# Editing a Minibinder Against 5-Formyltetrahydrofolate Cyclo-Ligase

The target is bacterial 5-formyltetrahydrofolate cyclo-ligase.

Target sequence: MNIEIDKKEIREKAKLIRKNCVLGEDAAYQFKQNIRCVLVAHKTADSIIAGYEKMHSEIDPAVLDIEYVLPQIIEGRRLLDFEGTAPDIFLVPLLAFDKKGNRMGYGGGYYDASLAFYKRLKQSVAIGIAYEEQLWSSPLPIEPHDVPLDYIVTPAAIRKF

Starting binder: MSRREPEMVEVVQFLRRLGRKIAERYGPGSSPAQFVLREIAESVAALAEYRAAVAATGYPPDE

Computed backbone of the complex, before any changes:
Amino acid sequence: MNIEIDKKEIREKAKLIRKNCVLGEDAAYQFKQNIRCVLVAHKTADSIIAGYEKMHSEIDPAVLDIEYVLPQIIEGRRLLDFEGTAPDIFLVPLLAFDKKGNRMGYGGGYYDASLAFYKRLKQSVAIGIAYEEQLWSSPLPIEPHDVPLDYIVTPAAIRKF
Amino acid sequence: MSRREPEMVEVVQFLRRLGRKIAERYGPGSSPAQFVLREIAESVAALAEYRAAVAATGYPPDE
Repeated sequence: MNIEIDKKEIREKAKLIRKNCVLGEDAAYQFKQNIRCVLVAHKTADSIIAGYEKMHSEIDPAVLDIEYVLPQIIEGRRLLDFEGTAPDIFLVPLLAFDKKGNRMGYGGGYYDASLAFYKRLKQSVAIGIAYEEQLWSSPLPIEPHDVPLDYIVTPAAIRKF
Repeated sequence: MSRREPEMVEVVQFLRRLGRKIAERYGPGSSPAQFVLREIAESVAALAEYRAAVAATGYPPDE
């Protein structure tokens, strides 16, 4: 089976699942508490946090009420520029994740390539942001260039890998 | 005109911007600053190699 066809089918189903998720007041509170627990372990006053602008049905990191830098695409290298910084903490959107910490994004590979680049520059923590419903019941297909996350945080759980 | 050269220039420009910020934060002789300097050198060399290949053949290389 062609891994790219399988990934495309998973992305399509995962988009529908996420579209039906809602960050209500209770879930937003739990999500904020869960993120704060991880940040306490890793953030200093000088830490640079890479966020994102909400696209479509993603959880909006603005609900965290924290300062972060935003990505811009560097097309010549499939790389995200975070306002000329090297972030200490990355908030990473995703379509699906599995119990091993693998994730699936929109297929452009920008976060995999960016994490590979920035982690060579200095130590950093990558935190996946998702609804609990985005947990895939079986292992996600992975490729050699995929970069696993350090955490995946949902309103329901903190998963460390 | 191929889109490859403008994209390679953008990579060089991005790495130079990043290198300036990293040198300011960690010092120009620091390990992070040296890593970005090597990335800049590689990107400049790749751009120069691409330009030389175009000049020699009159056509952009496939990659």

All structures and changes in binding described here are computed predictions, and none has been checked by experiment.

## Variant 1

Problem: What does changing the binder's Glu7 to Thr do?

Solution: Predicted binding stays about the same. Glu7, in the first helix, touches the target's Gly76 and lies near the like-charged Glu75. Threonine keeps the Gly76 contact and removes the charge, but that relief is apparently not enough. The starting design remains the running best.

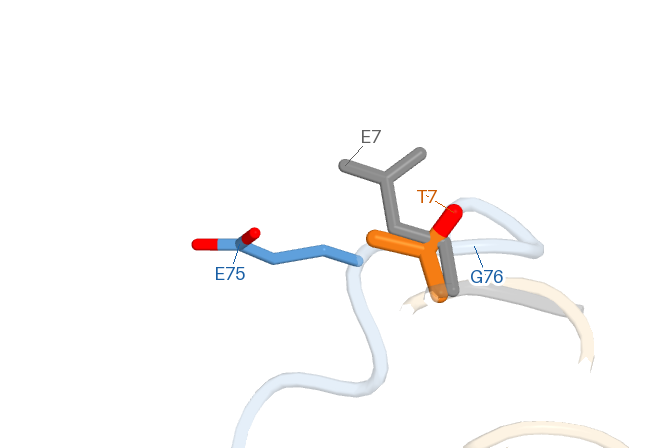
Glu7 to Thr near the target's Glu75 and Gly76, with the old side chain gray, the new one orange and target residues blue. Dashes in these pictures mark polar contacts in a single prediction; a bond that most other predictions lack is treated as absent in the text.

## Variant 2

Problem: How does Pro6 to Arg, in the binder's first helix, compare?

Solution: It is predicted to improve binding and becomes the running best. Neither residue makes lasting contact with the target, so contacts do not explain the gain. Replacing proline, which lacks a backbone NH, may steady the helix.

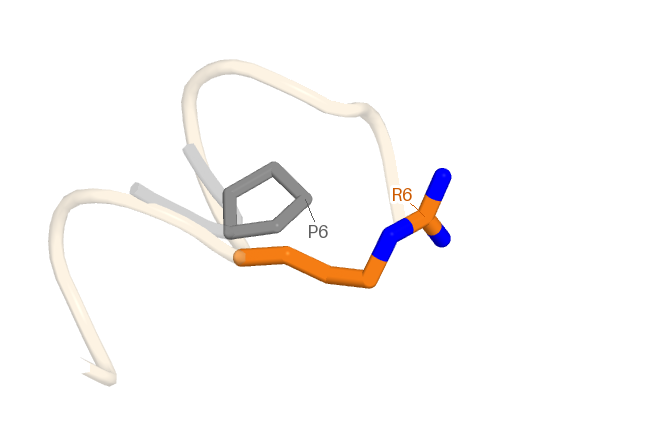
Pro6 to Arg, with no target residue close enough to draw.

## Variant 3

Problem: What follows from Glu39 to Arg in the binder's second helix?

Solution: The variant is inferior by the score and is dropped. Glu39 forms a salt bridge with the target's Arg77 and rests against Phe117. Arginine loses both and puts a positive charge near the target's Arg120, suggesting that this basic patch prefers an acid.

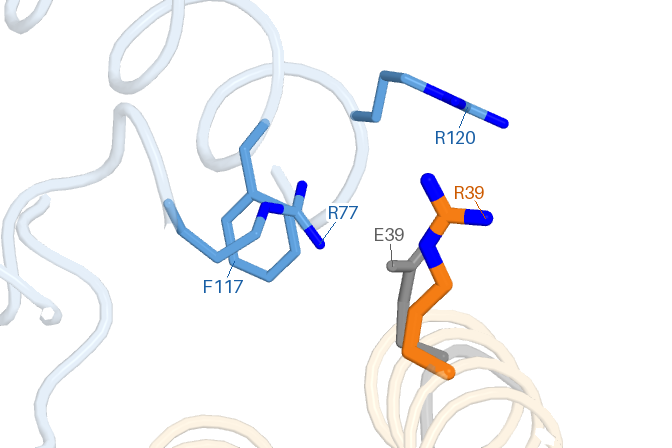
Glu39 to Arg, with the target's Arg77, Phe117 and Arg120.

## Variant 4

Problem: How does the binder fare with Pro32 to Glu, in the second helix?

Solution: This edit is predicted to boost binding and joins Arg6 in the running best. Both residues lie against the target's Leu121. Meanwhile, the binder's Arg25 loses its salt bridge to the target's Asp88, and the binder's Tyr26 loses packing against the target's Lys122. These changes do not account for the gain, though glutamate may suit the helix or the positively charged surroundings.

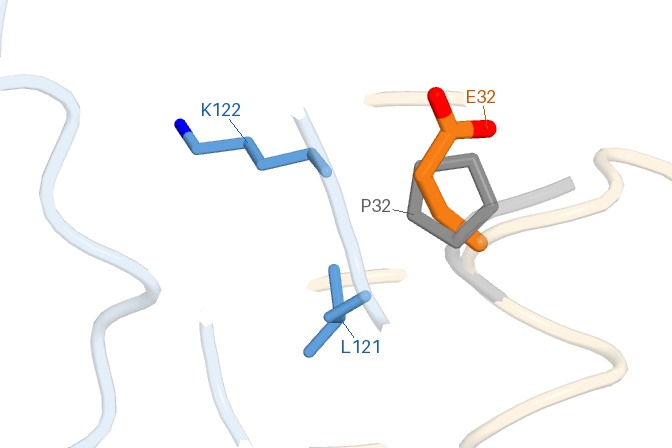
Pro32 to Glu, with the target's Leu121 and Lys122.

## Variant 5

Problem: What happens when the binder's Glu32 changes to Asp?

Solution: Predicted binding is greatly impaired, so Glu32 stays. Glutamate touches the target's Leu121, whereas the aspartate variant cannot be placed reliably on the target. Charge alone is evidently insufficient. Aspartate's shorter side chain may fit poorly against the leucine, and it generally favors helices less.

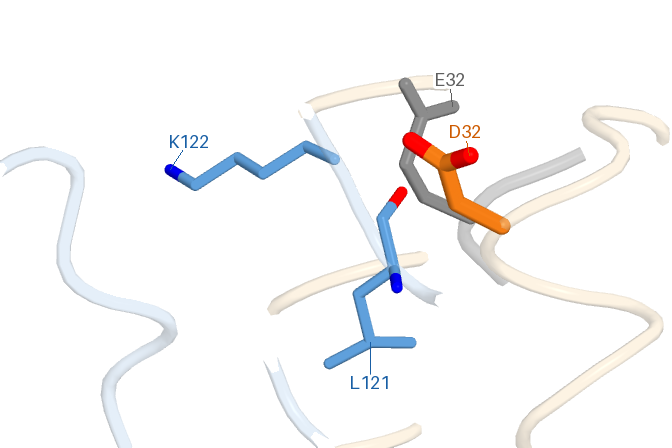
Glu32 to Asp, with the target's Leu121 and Lys122.

## Variant 6

Problem: What is the effect of Lys21 to Arg in the binder's first helix?

Solution: The score hardly moves, and Lys21 is retained. Lysine touches the target's Gly84 and hydrogen-bonds to the backbone of Glu83. Arginine keeps only the Gly84 contact, while the binder's Arg25 regains its bridge to the target's Asp88. Loss and gain may offset each other.

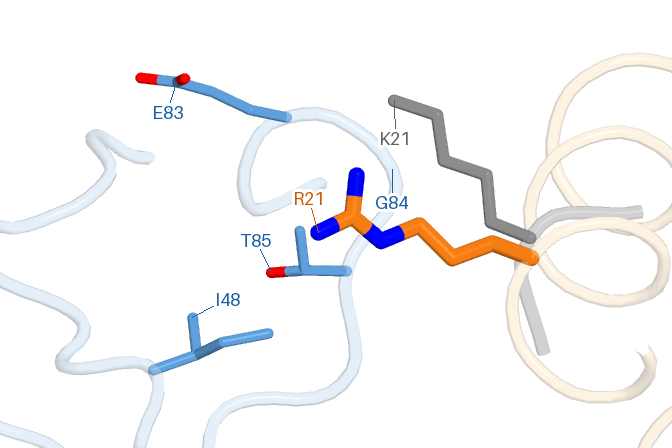
Lys21 to Arg, with the target's Ile48, Glu83, Gly84 and Thr85.

## Variant 7

Problem: How does Val11 to Ile, in the binder's first helix, turn out?

Solution: It is predicted to diminish binding and is set aside. Both residues sit against the target's Gly76 and Arg77, and the bridge from the binder's Arg25 to the target's Asp88 returns. The contacts leave the decline unexplained, although the extra carbon may crowd the target's loop.

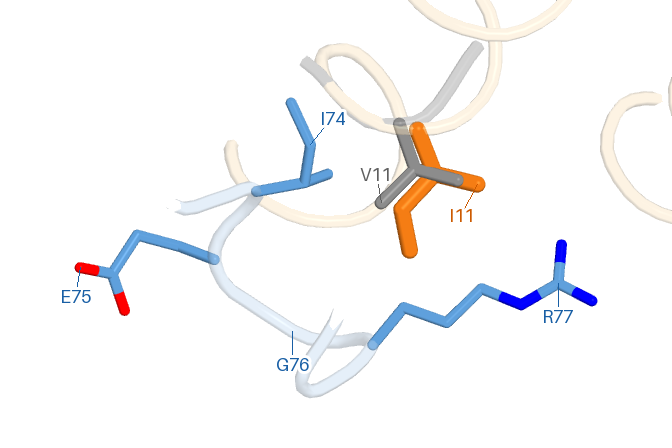
Val11 to Ile, with the target's Ile74, Glu75, Gly76 and Arg77.

## Variant 8

Problem: What comes of changing the binder's Glu7 to His?

Solution: No clear change in binding is predicted, and the running best stands. Histidine touches the target's Glu75 and Gly76, as glutamate does in the running best, but without the like charge. As with threonine, removing the acid brings no evident benefit.

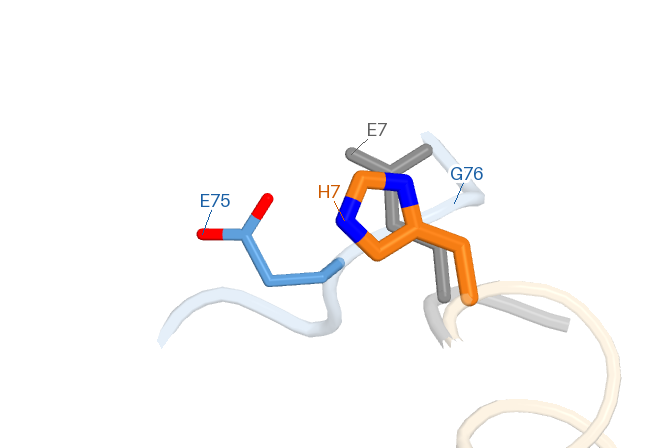
Glu7 to His, with the target's Glu75 and Gly76.

## Variant 9

Problem: How does Leu15 to Arg, in the binder's first helix, affect the complex?

Solution: The variant is far inferior by the score and is discarded. Leu15 makes a hydrophobic contact with the target's Phe117, and with arginine no dependable binding arrangement emerges. A positive charge probably suits neither this nonpolar surface nor the target's neighboring Arg77 and Arg120.

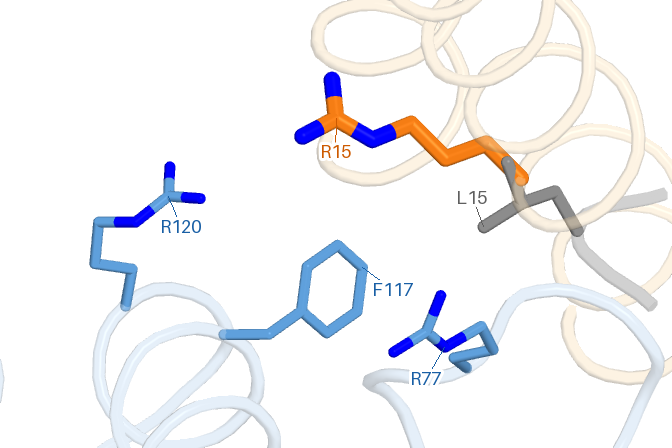
Leu15 to Arg, with the target's Arg77, Phe117 and Arg120.

## Variant 10

Problem: What does Leu18 to Asp do in the binder's first helix?

Solution: It is predicted to impair binding severely, so Leu18 remains. Leucine nestles against the target's Gly84, Thr85 and Phe117, while the aspartate variant's position on the target is uncertain. Shielding a short, charged side chain from water in this space is likely to be costly.

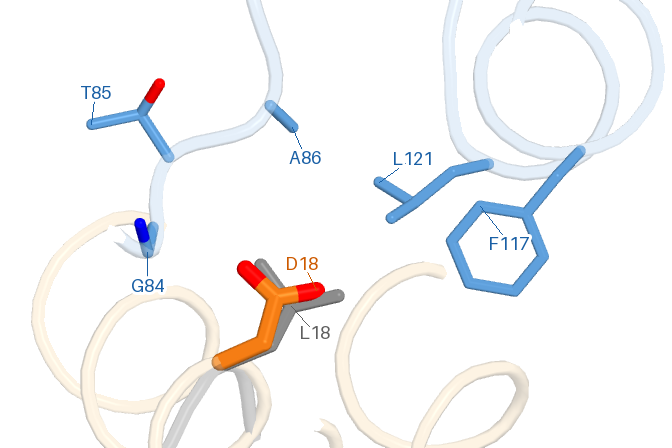
Leu18 to Asp, laid onto the earlier design's pose, with the target's Gly84, Thr85, Ala86, Phe117 and Leu121.

## Variant 11

Problem: Where does the binder's Glu7 to Leu edit leave the design?

Solution: The variant is superior by the score and becomes the running best. Leucine lies against the target's Glu75 and Gly76 without charge repulsion, and the binder's Arg3 gains a salt bridge to Glu75. Threonine and histidine also remove the acid, to no advantage, so the gain plausibly reflects leucine's nonpolar fit, its preference for helices or the new bridge.

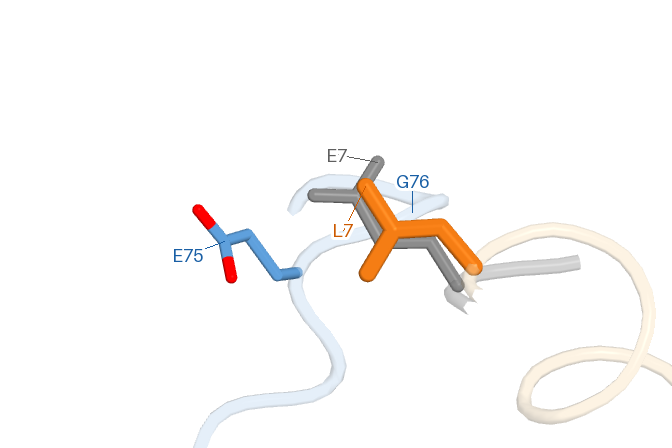
Glu7 to Leu, with the target's Glu75 and Gly76.

## Variant 12

Problem: What results from Val9 to Ile in the binder's first helix?

Solution: Predicted binding is essentially unchanged, and Val9 stays. Neither side chain consistently reaches the target, so the added carbon presumably has little bearing on the interface.

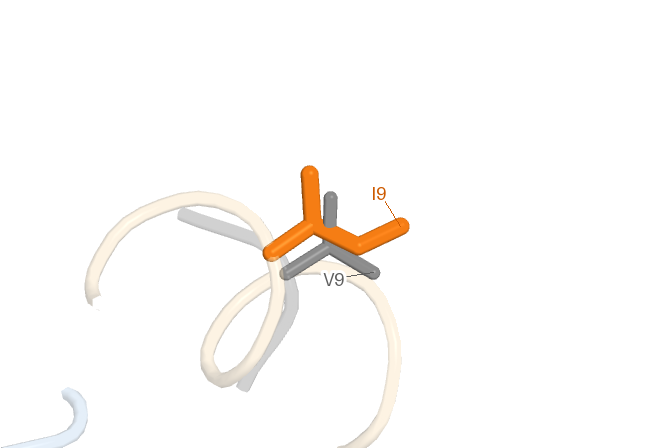
Val9 to Ile, with no target residue near enough to show.

## Variant 13

Problem: How does Glu63 to Asp, at the binder's C-terminus, compare?

Solution: The two designs are about level by the score, so Glu63 is kept. This loop residue has no persistent target contact in either form, and the edit preserves its charge.

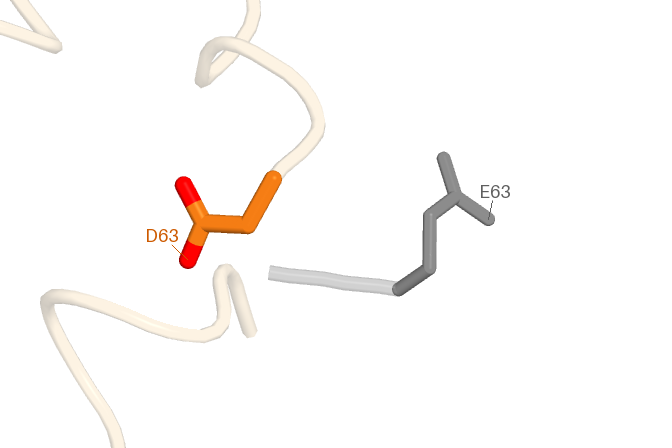
Glu63 to Asp, with the old binder laid onto the new pose and no target residue close enough to draw.

## Variant 14

Problem: What is the outcome of Ala52 to Glu in the binder's second helix?

Solution: The edit is predicted to leave binding much as it is, and is not carried forward. Neither residue engages the target, which probably explains why an added charge is tolerated.

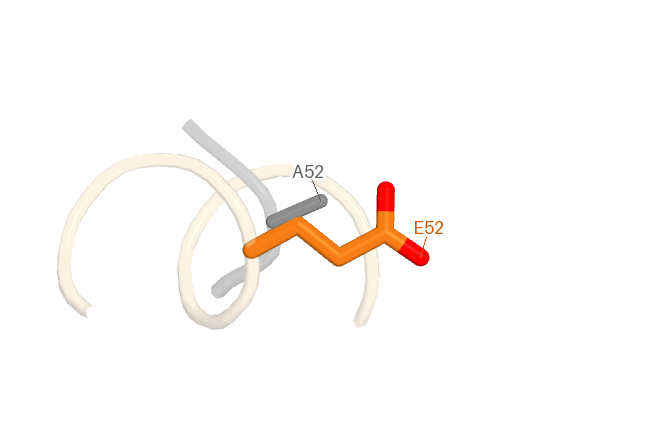
Ala52 to Glu, with no target residue within drawing range.

## Variant 15

Problem: How does the design respond when the binder's Glu39 changes to Ile?

Solution: Binding is predicted to diminish sharply, and the edit is dropped. In the running best, Glu39 bridges to the target's Arg77 and Arg120 while touching Phe117. The isoleucine variant yields no trustworthy complex, probably because a hydrocarbon side chain cannot pair with the arginines.

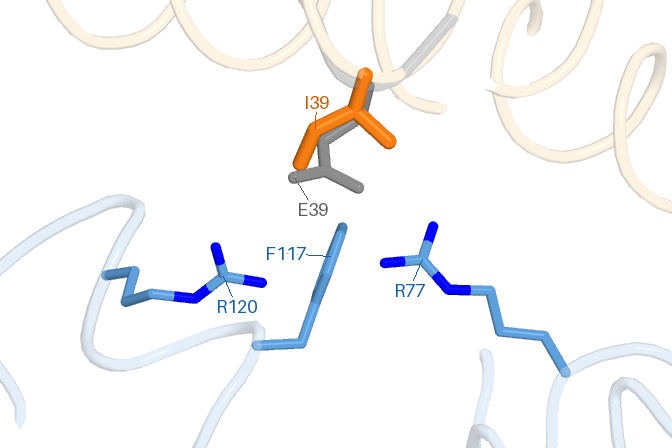
Glu39 to Ile, laid onto the earlier design's pose, with the target's Arg77, Phe117 and Arg120.

## Variant 16

Problem: What does Tyr26 to Phe, in the binder's first helix, change?

Solution: It makes little difference to the score, and Tyr26 stays. Tyrosine hydrogen-bonds to the target's Lys122, whereas phenylalanine, lacking the hydroxyl, simply leans against it. The binder's Arg25 also switches its backbone hydrogen bond from the target's Asp46 to Ala86 and bridges to Asp88. This edge of the interface seems adaptable.

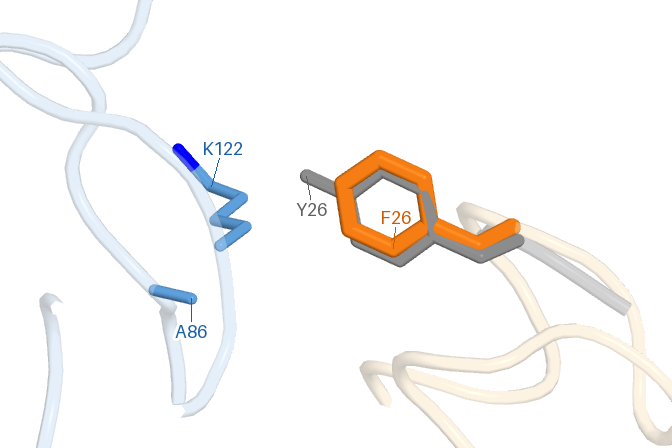
Tyr26 to Phe, with the target's Ala86 and Lys122.

## Variant 17

Problem: How does the binder's Leu18 to His edit fare?

Solution: It is predicted to impair binding and is not kept. Leucine touches the target's Thr85 and Phe117. Histidine keeps Phe117, gives up Thr85, reaches Ala86 and Leu121, and hydrogen-bonds to the Gly84 backbone. However, the binder's Val36 loses touch with the target's Leu121. Taken with the aspartate result, this suggests that nonpolar fit matters more here than added polar contacts.

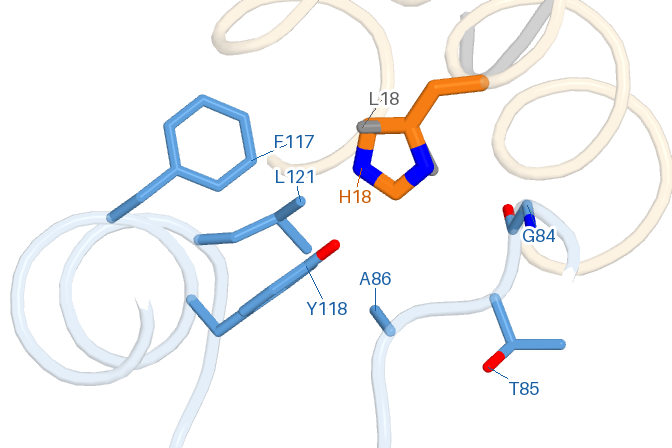
Leu18 to His, with the target's Gly84, Thr85, Ala86, Phe117, Tyr118 and Leu121.

## Variant 18

Problem: What happens with the binder's Glu39 changed to Phe?

Solution: By the score, this variant is markedly inferior, so Glu39 remains. A ring might complement the target's Phe117, but it cannot replace the salt bridges to Arg77 and Arg120, and the modelled placement becomes unreliable. Arginine, isoleucine and phenylalanine all point to a need for negative charge here.

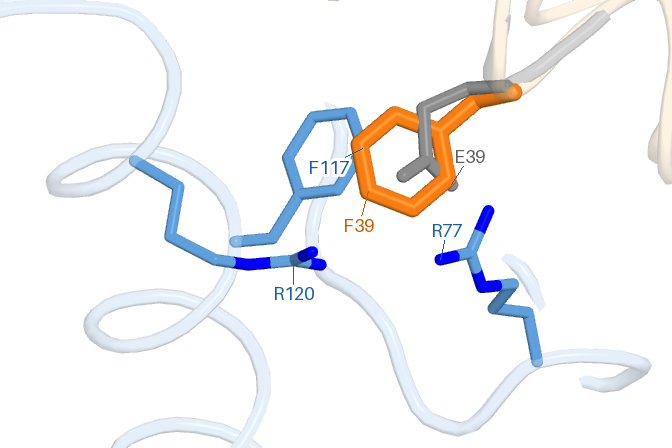
Glu39 to Phe, laid onto the earlier design's pose, with the target's Arg77, Phe117 and Arg120.

## Variant 19

Problem: What is the effect of Phe14 to Leu in the binder's first helix?

Solution: The edit is predicted to diminish binding greatly and is discarded. Phe14 spreads across the target's strand residues Ile74, Leu79 and Asp81, while the leucine variant finds no convincing fit. Leucine is also hydrophobic, so the ring's size and flat shape probably matter.

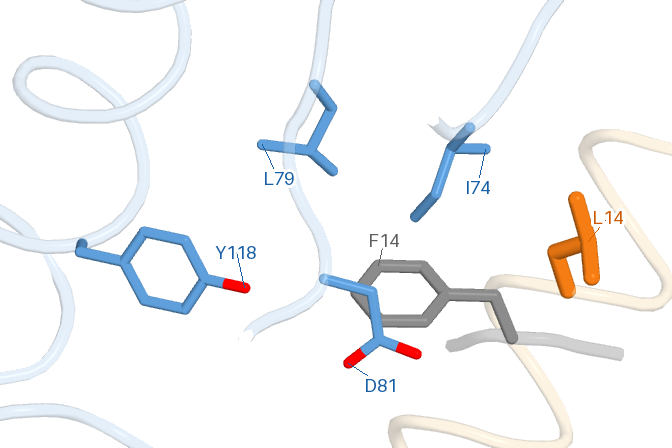
Phe14 to Leu, with the target's Ile74, Leu79, Asp81 and Tyr118.

## The resulting design

The best design carries Pro6 to Arg, Glu7 to Leu and Pro32 to Glu. It is far superior to the start by the score, and its interface is modelled with confidence.

Final binder: MSRRERLMVEVVQFLRRLGRKIAERYGPGSSEAQFVLREIAESVAALAEYRAAVAATGYPPDE

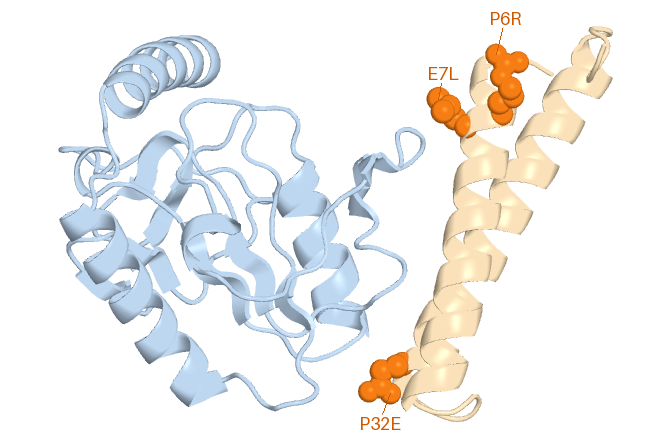
The whole final complex, with the target pale blue, the binder pale orange and side chains that differ from the start as orange spheres.

## What this target wants from a binder

The predictions favor a nonpolar center on the binder's first helix: aromatic Phe14 over the target's Ile74 and Leu79, with Leu15 and Leu18 against its Phe117. The binder's Ile22, Phe35 and Val36, which were not varied, extend this surface to the target's Leu121. Along the target's Glu75 to Arg77 loop, they favor a compact valine at binder position 11 and leucine at 7, with Arg3 reaching the target's Glu75.

On the second helix, they favor glutamate at 39, pairing with the target's Arg77 and Arg120, and glutamate at 32 beside its Leu121. Arginine is preferred to proline at binder position 6, despite making no lasting contact. Positions 21 and 26 accept conservative edits, and 9, 52 and 63 are indifferent to those tried.

The predictions argue against charged or polar replacements for the binder's Leu15 and Leu18, extra bulk at 11, a smaller side chain at 14, aspartate at 32 and loss of the acid at 39.